# A nanobody against the CdiI immunity protein of Methylocystis

The surface that the nanobody covered on this CdiI immunity domain was a patchwork of helices and loops. An acidic side chain lay at either side, with nonpolar residues between them and an arginine on an adjoining loop.

Target sequence: MPAPKPTPEFKSIVGVFCPYADEVYSSAEEMVDAGWQTLLESQLETAKAYIEELVSGKYSEEELRDVWRASNANVSPFRGAEGSCTEFLEFIRSRYDKFERSWESDE

Starting nanobody: EVQLVESGGGLVQPGGSLRLSCVGSGRSLSFYENGWYRQAPGQEPEFLARIFVSGTTDYADSVKGRFTISRDLAKSTVYLQMDYLKPEDTAVYYCNAEKILTDDDAWGQGTQVTVSS

The predicted pose of the binder on its target:
């Protein structure tokens, strides 16, 4: 069963990834965090839920690579190793937990 | 381009341990997947271990539980801790780096590990 097509929120996140990202960001974490920062607060849960669906275990590595190709991302930030796309999607999801805490108010 | 140099190989008795190092230069390793491979004379290269950009690791069944890949990005160094070494582990050990954003791959020259009494 094919994975669901990329949402606008997902496309926004991966849209910051470029071939020269290592000249802009000091780490892959910074690059992924910048992707999350493109979203409005109201969009974050939708993006999180979509990525959680992708890495739920329902889809094959090749099906997830098809999602990535359909996202219009400028790069594929994973290699030919088995599970590499799955692992990178999980990496993106994991940064949400750290990014989520950054919007706590100090009021 | 990243350049890789392995070290830490040598002669060790069965049951012993070695720690291999792979120092990268030219580029930060933070955008790379890193791996260790080995090749014994007359055999095909064998995948041993991989560390993803996230820090998650993956191992070949033949070394799982005995070998541990790690890295220290601040020192631009990838490690392979090898415990409970056996004569069958005798090989030249290679590290590699595969960039996640481009086809920028690099391999070290290799370091010899010999396990013999």
């Amino acid at each position: 069963m094919p994975a669901p097509k990329p949402t606008p929120e997902f496309k926004s996140i991966v849209g910051v990834f470029c071939p020269y990202a290592d000249e802009v960001y000091s780490s892959a974490e910074e690059m992924v965090d910048a992707g999350w920062q493109t979203l409005l607060e109201s969009q974050l849960e939708t993006a999180k839920a979509y990525i959680e669906e992708l890495v739920s275990g329902k889809y094959s590595e090749e099906e997830l690579r098809d999602v990535w190709r359909a996202s219009n991302a400028n790069v594929s930030p994973f290699r030919g190793a088995e599970g590499s796309c799955t692992e990178f999607l999980e990496f993106i999801r994991s940064r949400y937990d750290k990014f989520e805490r950054s919007w706590e108010s100090d009021e | 381009e990243v350049q890789l140099v392995e070290s830490g190989g040598g002669l060790v008795q069965p049951g012993g341990s070695l720690r291999l190092s792979c120092v990268g230069s030219g580029r930060s390793l933070s955008f790379y997947e890193n791996g260790w491979y080995r090749q014994a004379p007359g055999q095909e290269p064998e995948f041993l271990a991989r560390i993803f950009v996230s820090g998650t690791t993956d191992y070949a069944d033949s070394v799982k539980g005995r070998f541990t890949i790690s890295r220290d990005l601040a020192k631009s160094t990838v490690y392979l801790q090898m415990d409970y070494l056996k004569p069958e582990d005798t090989a030249v050990y290679y590290c590699n780096a595969e960039k996640i954003l481009t086809d920028d791959d690099a391999w070290g020259q290799g370091t010899q590990v010999t396990v013999s009494s």

Residues are numbered sequentially along each chain, without an antibody numbering scheme. In the starting complex, the binder's CDR1 covered the target stretch from Ala21 to Met31, and CDR2 faced the helix bearing Ser84, Glu87 and Phe91. CDR3 reached from the target's Pro19 and Asp22 to Pro77, Arg79 and Phe88.

All structures and effects described here were computed, and none was confirmed by experiment. Each step edited the best design so far, called the parent, and its edits were discarded unless stated otherwise.

## Step 1: N34V/D58E/K99H

N34V/D58E/K99H was a predicted regression from the parent. In CDR3, Lys99 had formed a salt bridge with the target's Asp22 and a hydrogen bond from its own backbone to Arg79, whereas His99 made only a hydrogen bond to Asp22. Binder position 34 stayed clear of the target, and Glu58 merely grazed it. The lost charge pair may have mattered, but the edits could not be judged separately.

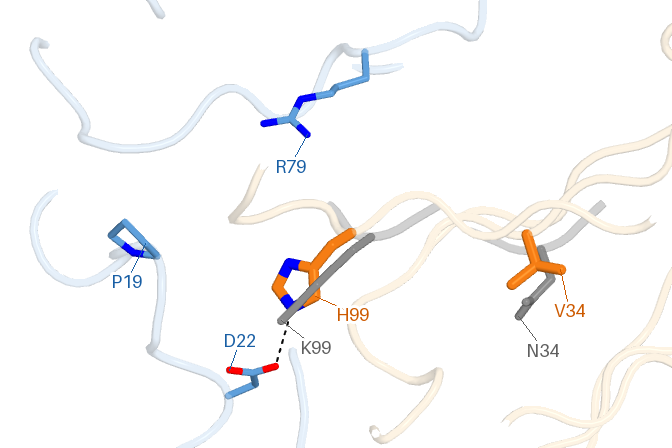
K99H and N34V, with old side chains in gray, new ones in orange, and the target's Pro19, Asp22 and Arg79 in blue. The close-ups each come from a single predicted structure, whose polar contacts are dashed; the text counts only contacts that most of the models share.

## Step 2: S54N

Introduced into CDR2, S54N compromised the predicted affinity. The Ser54 hydroxyl had hydrogen-bonded to the target's Glu87. Asparagine still lay against the target's Phe91 but lost that bond, suggesting that its longer amide was poorly placed for the carboxylate.

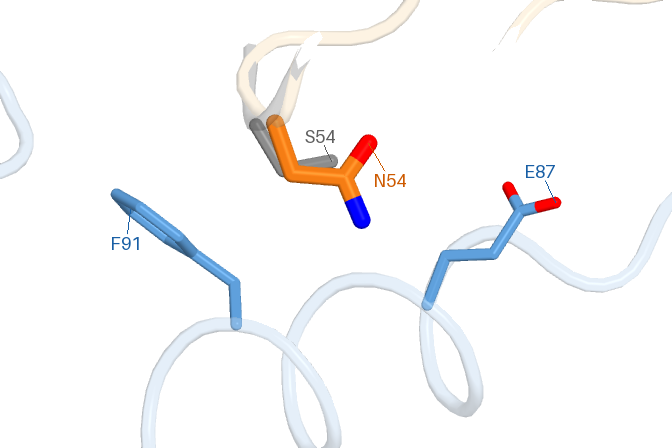
S54N beside the target's Glu87 and Phe91.

## Step 3: E33D

As a result of E33D, predicted affinity was gained. Glu33 in CDR1 had hydrogen-bonded to the target's Ser84, while the shorter aspartate made no stable contact, so the contacts did not explain the gain. Withdrawing a carboxylate from the interface may have reduced the cost of stripping away its water. E33D was carried forward.

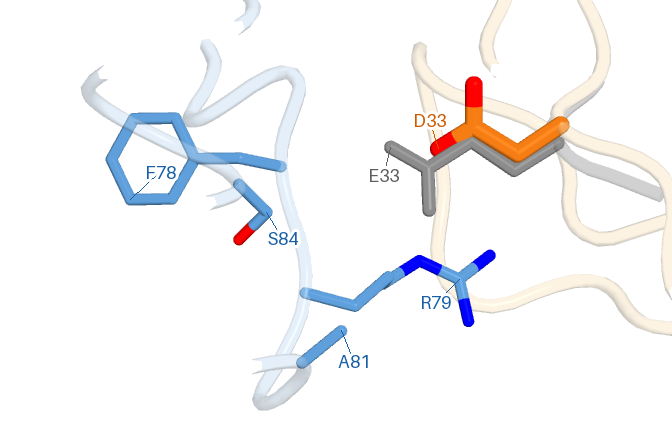
E33D with the target's Phe78, Arg79, Ala81 and Ser84.

## Step 4: D105W

D105W rendered the modelled binder less sticky toward the target. Asp105 in CDR3 had formed a salt bridge with the target's Arg79. Tryptophan found no lasting contact in exchange, and the backbone of binder Lys99 also lost its bond to that arginine. Charge appeared more useful here than bulk.

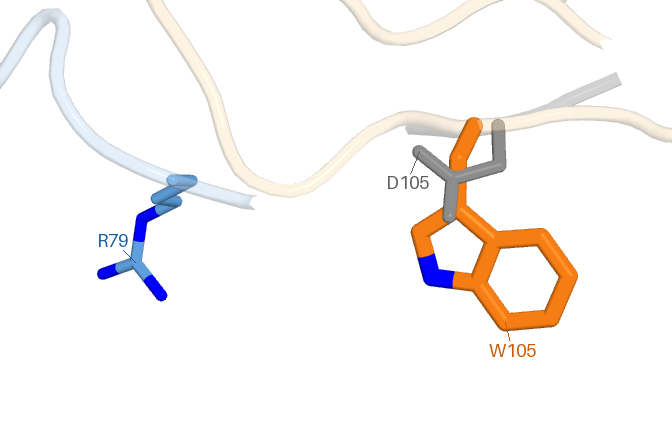
D105W near the target's Arg79.

## Step 5: R50I/I100V/T102G

The R50I/I100V/T102G variant showed greatly reduced predicted binding. In CDR2, Ile50 scarcely reached the target's Ala81, against which arginine had rested. In CDR3, Val100 kept the target's Phe88 but lost Pro77, and Gly102 traded packing on Pro19 for a backbone bond to Arg79. All three side chains had shrunk, so thinner packing was a plausible shared cause.

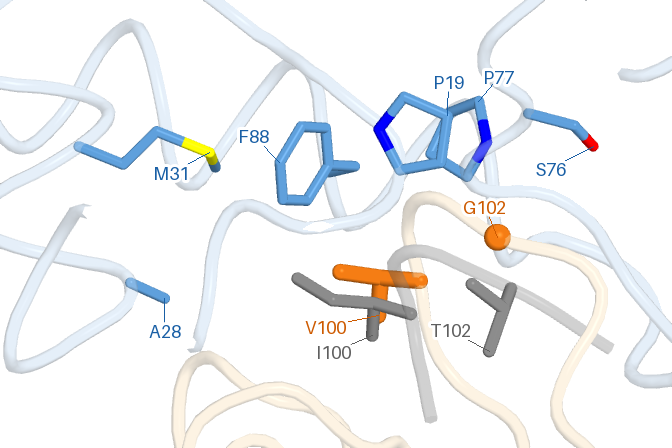
I100V and T102G with the target's Pro19, Pro77 and Phe88.

## Step 6: S30L/F31W/F52S

With S30L/F31W/F52S introduced, binding was expected to weaken sharply. Trp31 covered much the same target patch as Phe31, from Asp22 to Met31, but Leu30 lost the serine's contact with the target's Ser27. Ser52 gave up the phenyl ring's packing on the target's Ser84 and Glu87, and the binder's Ser54 and Thr56 both lost their bonds to Glu87. The ring may have supported that polar network, although its removal was not tested alone.

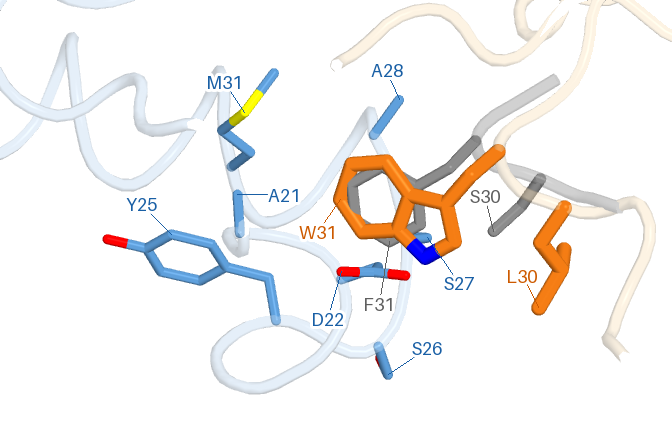
F31W and S30L along the target's Asp22, Tyr25, Ser27 and Met31.

## Step 7: S54T/T56R/D103E

S54T/T56R/D103E marked a decline in predicted binding. Thr54 and Arg56 replaced the CDR2 hydroxyl bonds to the target's Glu87 with packing and a salt bridge, while the binder's Phe52 slipped from Ser84 and Glu87 toward Glu82. Glu103, like the aspartate before it, only brushed the target's Arg79. The new charge pair evidently did not make up for the other changes.

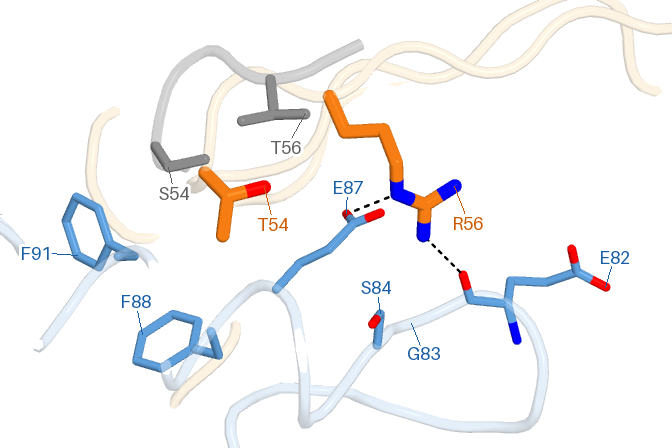
T56R and S54T with the target's Glu82, Ser84, Glu87 and Phe88.

## Step 8: K99R

Placed in the binder, K99R left the computed affinity about the same. Arginine preserved both the salt bridge to the target's Asp22 and the backbone bond to Arg79. An added hydrogen bond to the backbone of the target's Pro19 brought no clear benefit, and the parent kept its lysine.

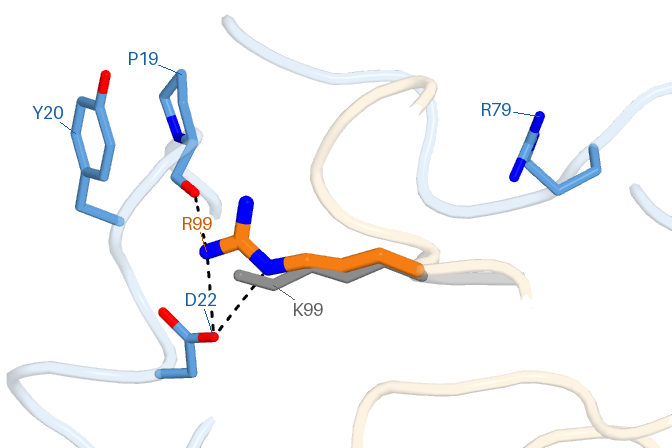
K99R among the target's Pro19, Asp22 and Arg79.

## Step 9: E98D

Through E98D, predicted affinity was lost. Glu98 in CDR3 had lain against the target's Arg79, which aspartate hardly reached, and the neighboring Lys99 lost its backbone bond to the same residue. Since the charge was unchanged, side-chain length probably made the difference.

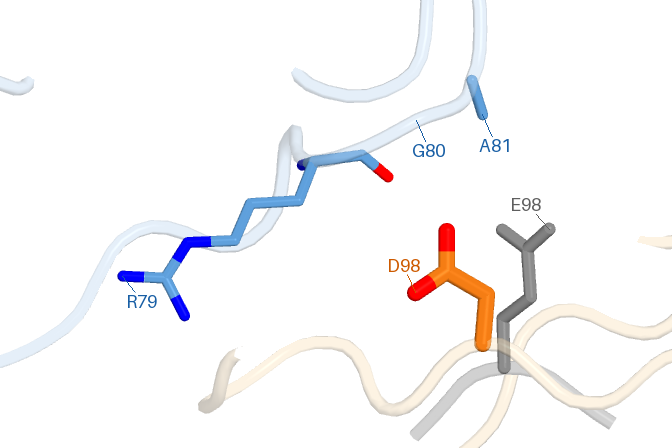
E98D beside the target's Arg79, Gly80 and Ala81.

## Step 10: D103L

D103L made the binder less adherent in the prediction. Asp103 in CDR3 had made only glancing contact with the target's Arg79, and Leu103 gained a backbone bond to it. However, the binder's Ile100 left the target's Pro77 and Phe31 left Met31, shifts that may have outweighed the new bond.

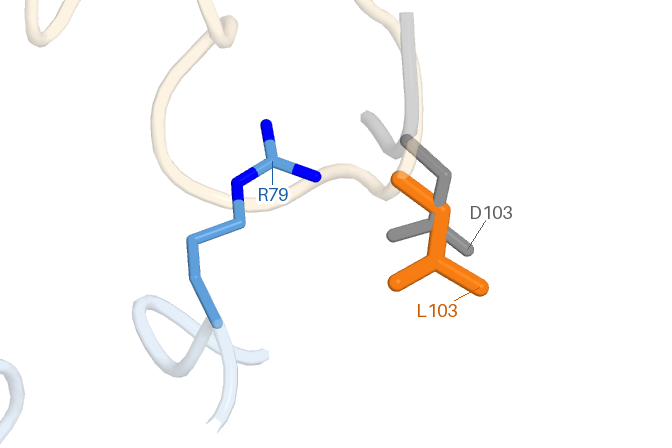
D103L near the target's Arg79.

## Step 11: F31V/S54G/L101P

The F31V/S54G/L101P variant showed far poorer predicted binding, and no reliable bound arrangement emerged. In the parent, Phe31 and Leu101 had both packed against the target's Asp22 and Met31, and Ser54 had bonded to Glu87. Every CDR thus lost a contacting side chain, and proline may also have distorted CDR3, but no single edit could be blamed.

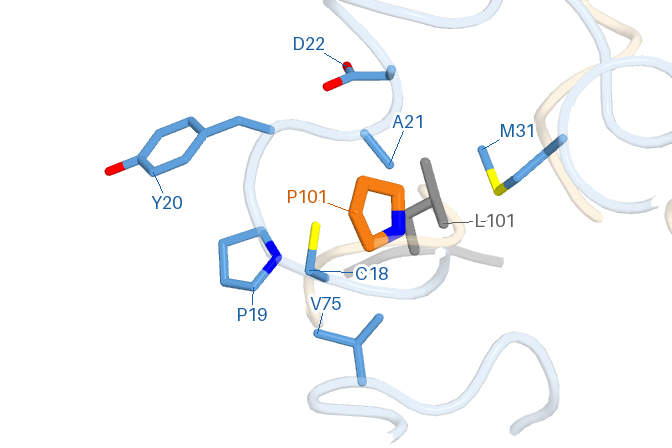
L101P with the target's Pro19, Ala21, Asp22 and Met31.

## Step 12: F52Y

Once F52Y was introduced, binding was predicted to weaken. Tyrosine retained the CDR2 ring's packing on the target's Ser84 and Glu87 and added a hydrogen bond to the backbone of Glu82. These contacts left the decline unexplained, though a partly buried hydroxyl can cost more than its bond repays.

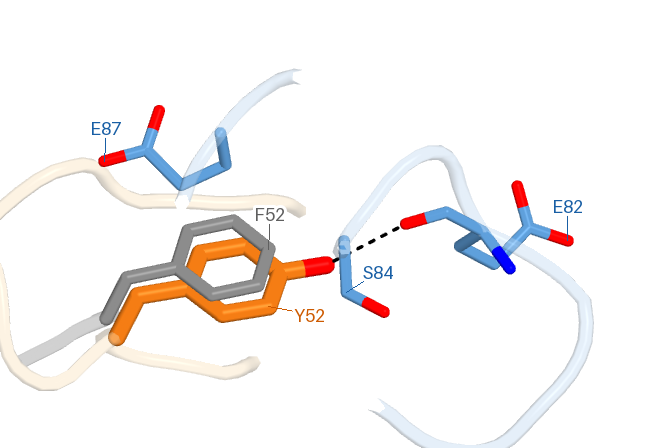
F52Y against the target's Glu82, Ser84 and Glu87.

## Step 13: I100A

I100A was a large predicted regression from the parent. Ile100 in CDR3 had spanned the target's Pro77 and Phe88, while alanine touched only Phe88. The binder's Leu101 also left the target's Pro19, and Phe31 left Met31. A methyl group was probably too small to fill this nonpolar site and steady the surrounding loops.

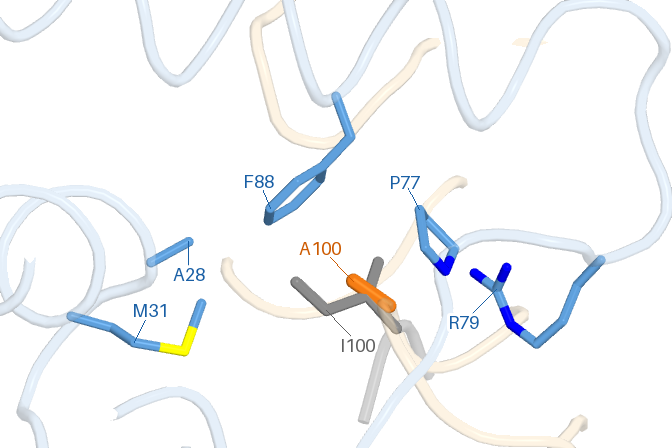
I100A with the target's Met31, Pro77 and Phe88.

## Step 14: D58Q

Introduced into CDR2, D58Q improved the predicted affinity. Asp58 had made no persistent contact, but glutamine hydrogen-bonded to the backbone of the target's Glu82. The longer, neutral amide could donate a bond and may also have eased repulsion near that acidic residue. D58Q joined E33D in the parent.

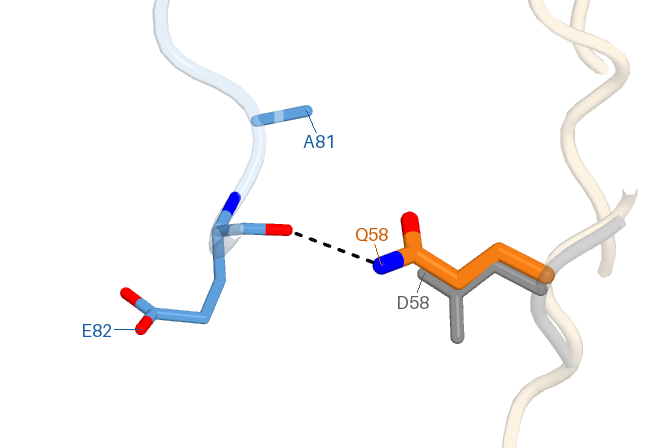
D58Q beside the target's Ala81 and Glu82.

## Step 15: S30L/F31H/T56H

As a result of S30L/F31H/T56H, much predicted affinity was lost, and the complex could not be modelled with confidence. Ser30 had bonded to the backbone of the target's Ser26, Phe31 had covered the patch around Tyr25, and Thr56 had bonded to Glu87. Removing both hydroxyls while making the ring more polar plausibly loosened CDR1 and CDR2 together.

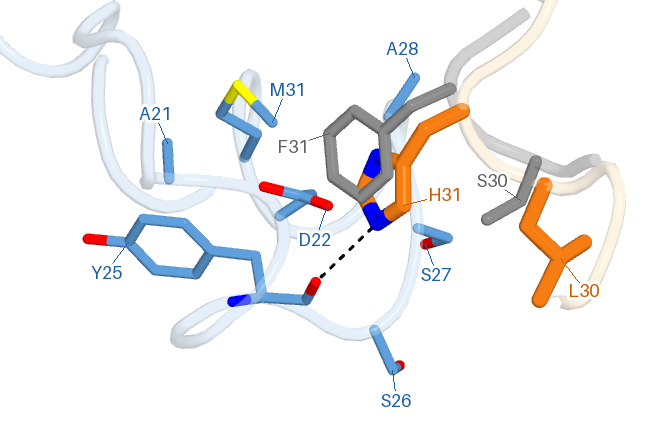
F31H and S30L with the target's Tyr25, Ser26, Ser27 and Met31.

## Step 16: D103Y

D103Y rendered the binder less sticky by prediction. Tyrosine packed against the target's Arg79, which aspartate had only skimmed, but the rest of CDR3 shifted. The binder's Lys99 lost its backbone bond to Arg79, Ile100 left Phe88, and Leu101 moved from Pro19 toward Phe17, Val75 and Ser76. In this parent, accommodating the ring seemed to cost more than it gave.

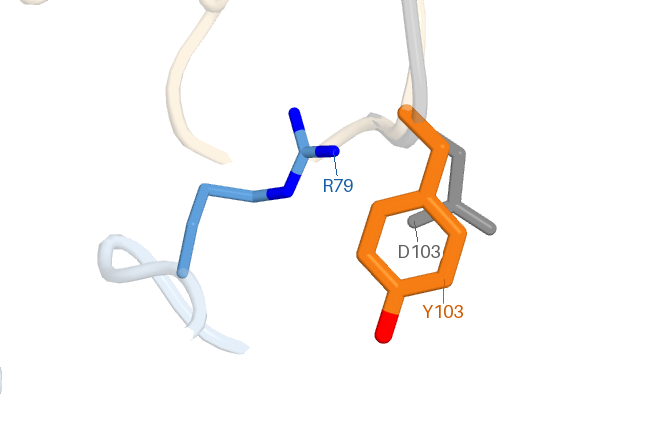
D103Y near the target's Arg79.

## Step 17: L101M

The L101M variant showed reduced binding in the model. Leu101 had contacted the target's Pro19, Ala21, Asp22 and Met31. Of these, methionine kept only Met31, reaching instead to Phe17, Val75 and Pro77 and forming a backbone bond with Ser76. The branched leucine apparently suited the site better than a flexible chain did.

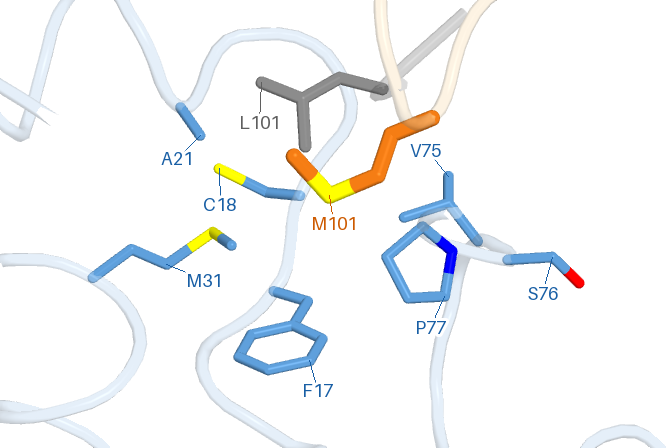
L101M among the target's Phe17, Met31, Val75, Ser76 and Pro77.

## Step 18: T57P

With T57P introduced, binding was expected to stay about the same. Neither threonine nor proline at this CDR2 position made steady contact with the target. The loop appeared to tolerate the backbone restraint, but the parent remained as it was.

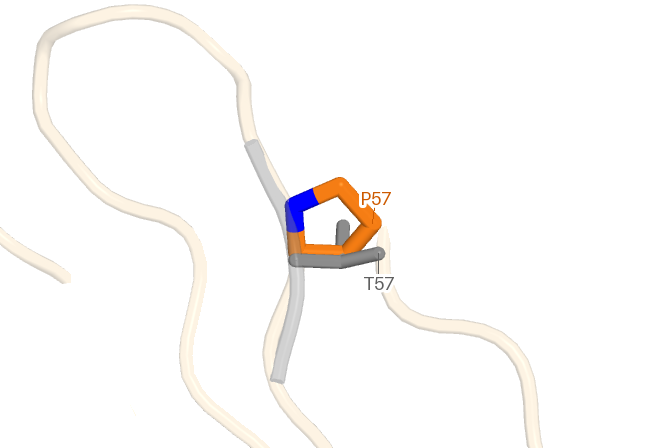
T57P, with no target residue close enough to be drawn.

## Step 19: T57P/K99H/D103Y

T57P/K99H/D103Y was a predicted improvement on the parent. Pro57 again stayed off the target. His99 replaced the salt bridge to the target's Asp22 with a hydrogen bond and packing, and it kept the backbone bond to Arg79. Tyr103 lay against Arg79, bonded to it through its own backbone, and hydrogen-bonded to the backbone of Ser76. The binder's Leu101 gained the target's Pro77, although Ile100 lost Phe88.

D103Y alone had been unfavorable, T57P had been neutral, and K99H had appeared in a poorer combination. The edits therefore seemed to depend on their context, perhaps because histidine let CDR3 seat the tyrosine. All three were kept.

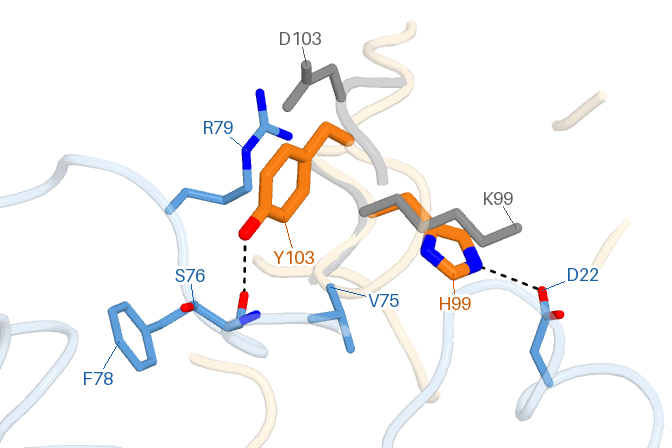
K99H and D103Y with the target's Asp22, Ser76 and Arg79.

## The resulting design

The best design overall carried E33D/T57P/D58Q/K99H/D103Y. It was predicted to bind far better than the starting nanobody, with a confidently modelled interface.

Final sequence: EVQLVESGGGLVQPGGSLRLSCVGSGRSLSFYDNGWYRQAPGQEPEFLARIFVSGTPQYADSVKGRFTISRDLAKSTVYLQMDYLKPEDTAVYYCNAEHILTYDDAWGQGTQVTVSS

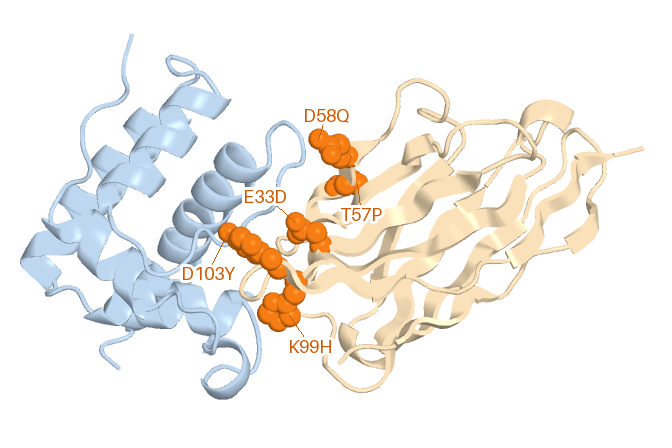
The final complex, with the target in pale blue, the binder in pale orange, and side chains that differ from the start as orange spheres.

## What the target wants from a binder

The predictions favored a nonpolar center, with the binder's Ile100 on the target's Pro77 and Leu101 against Pro19, Ala21 and Met31. They also favored keeping Ser30 and Phe31 along the target's Tyr25 to Ala28 stretch, although these were only ever changed in combinations.

At the target's Glu87, the preferred arrangement was a plain phenyl ring at binder position 52 and small hydroxyl side chains at 54 and 56. Nearby, a neutral amide at 58 suited the backbone of Glu82, and the shorter acid was favored at 33.

The target's Arg79 was best served by the binder's Glu98, Asp105 and the backbone at 99, with Tyr103 helping only alongside His99 and Pro57. The target's Asp22 accepted lysine, arginine or, in that same combination, histidine at binder position 99.

The predictions argued against shrinking the nonpolar side chains, disturbing the hydroxyl bonds to Glu87, and shortening or removing the acids at binder positions 98 and 105. They also warned against valuing a new hydrogen bond or salt bridge without checking which neighboring contacts it displaced.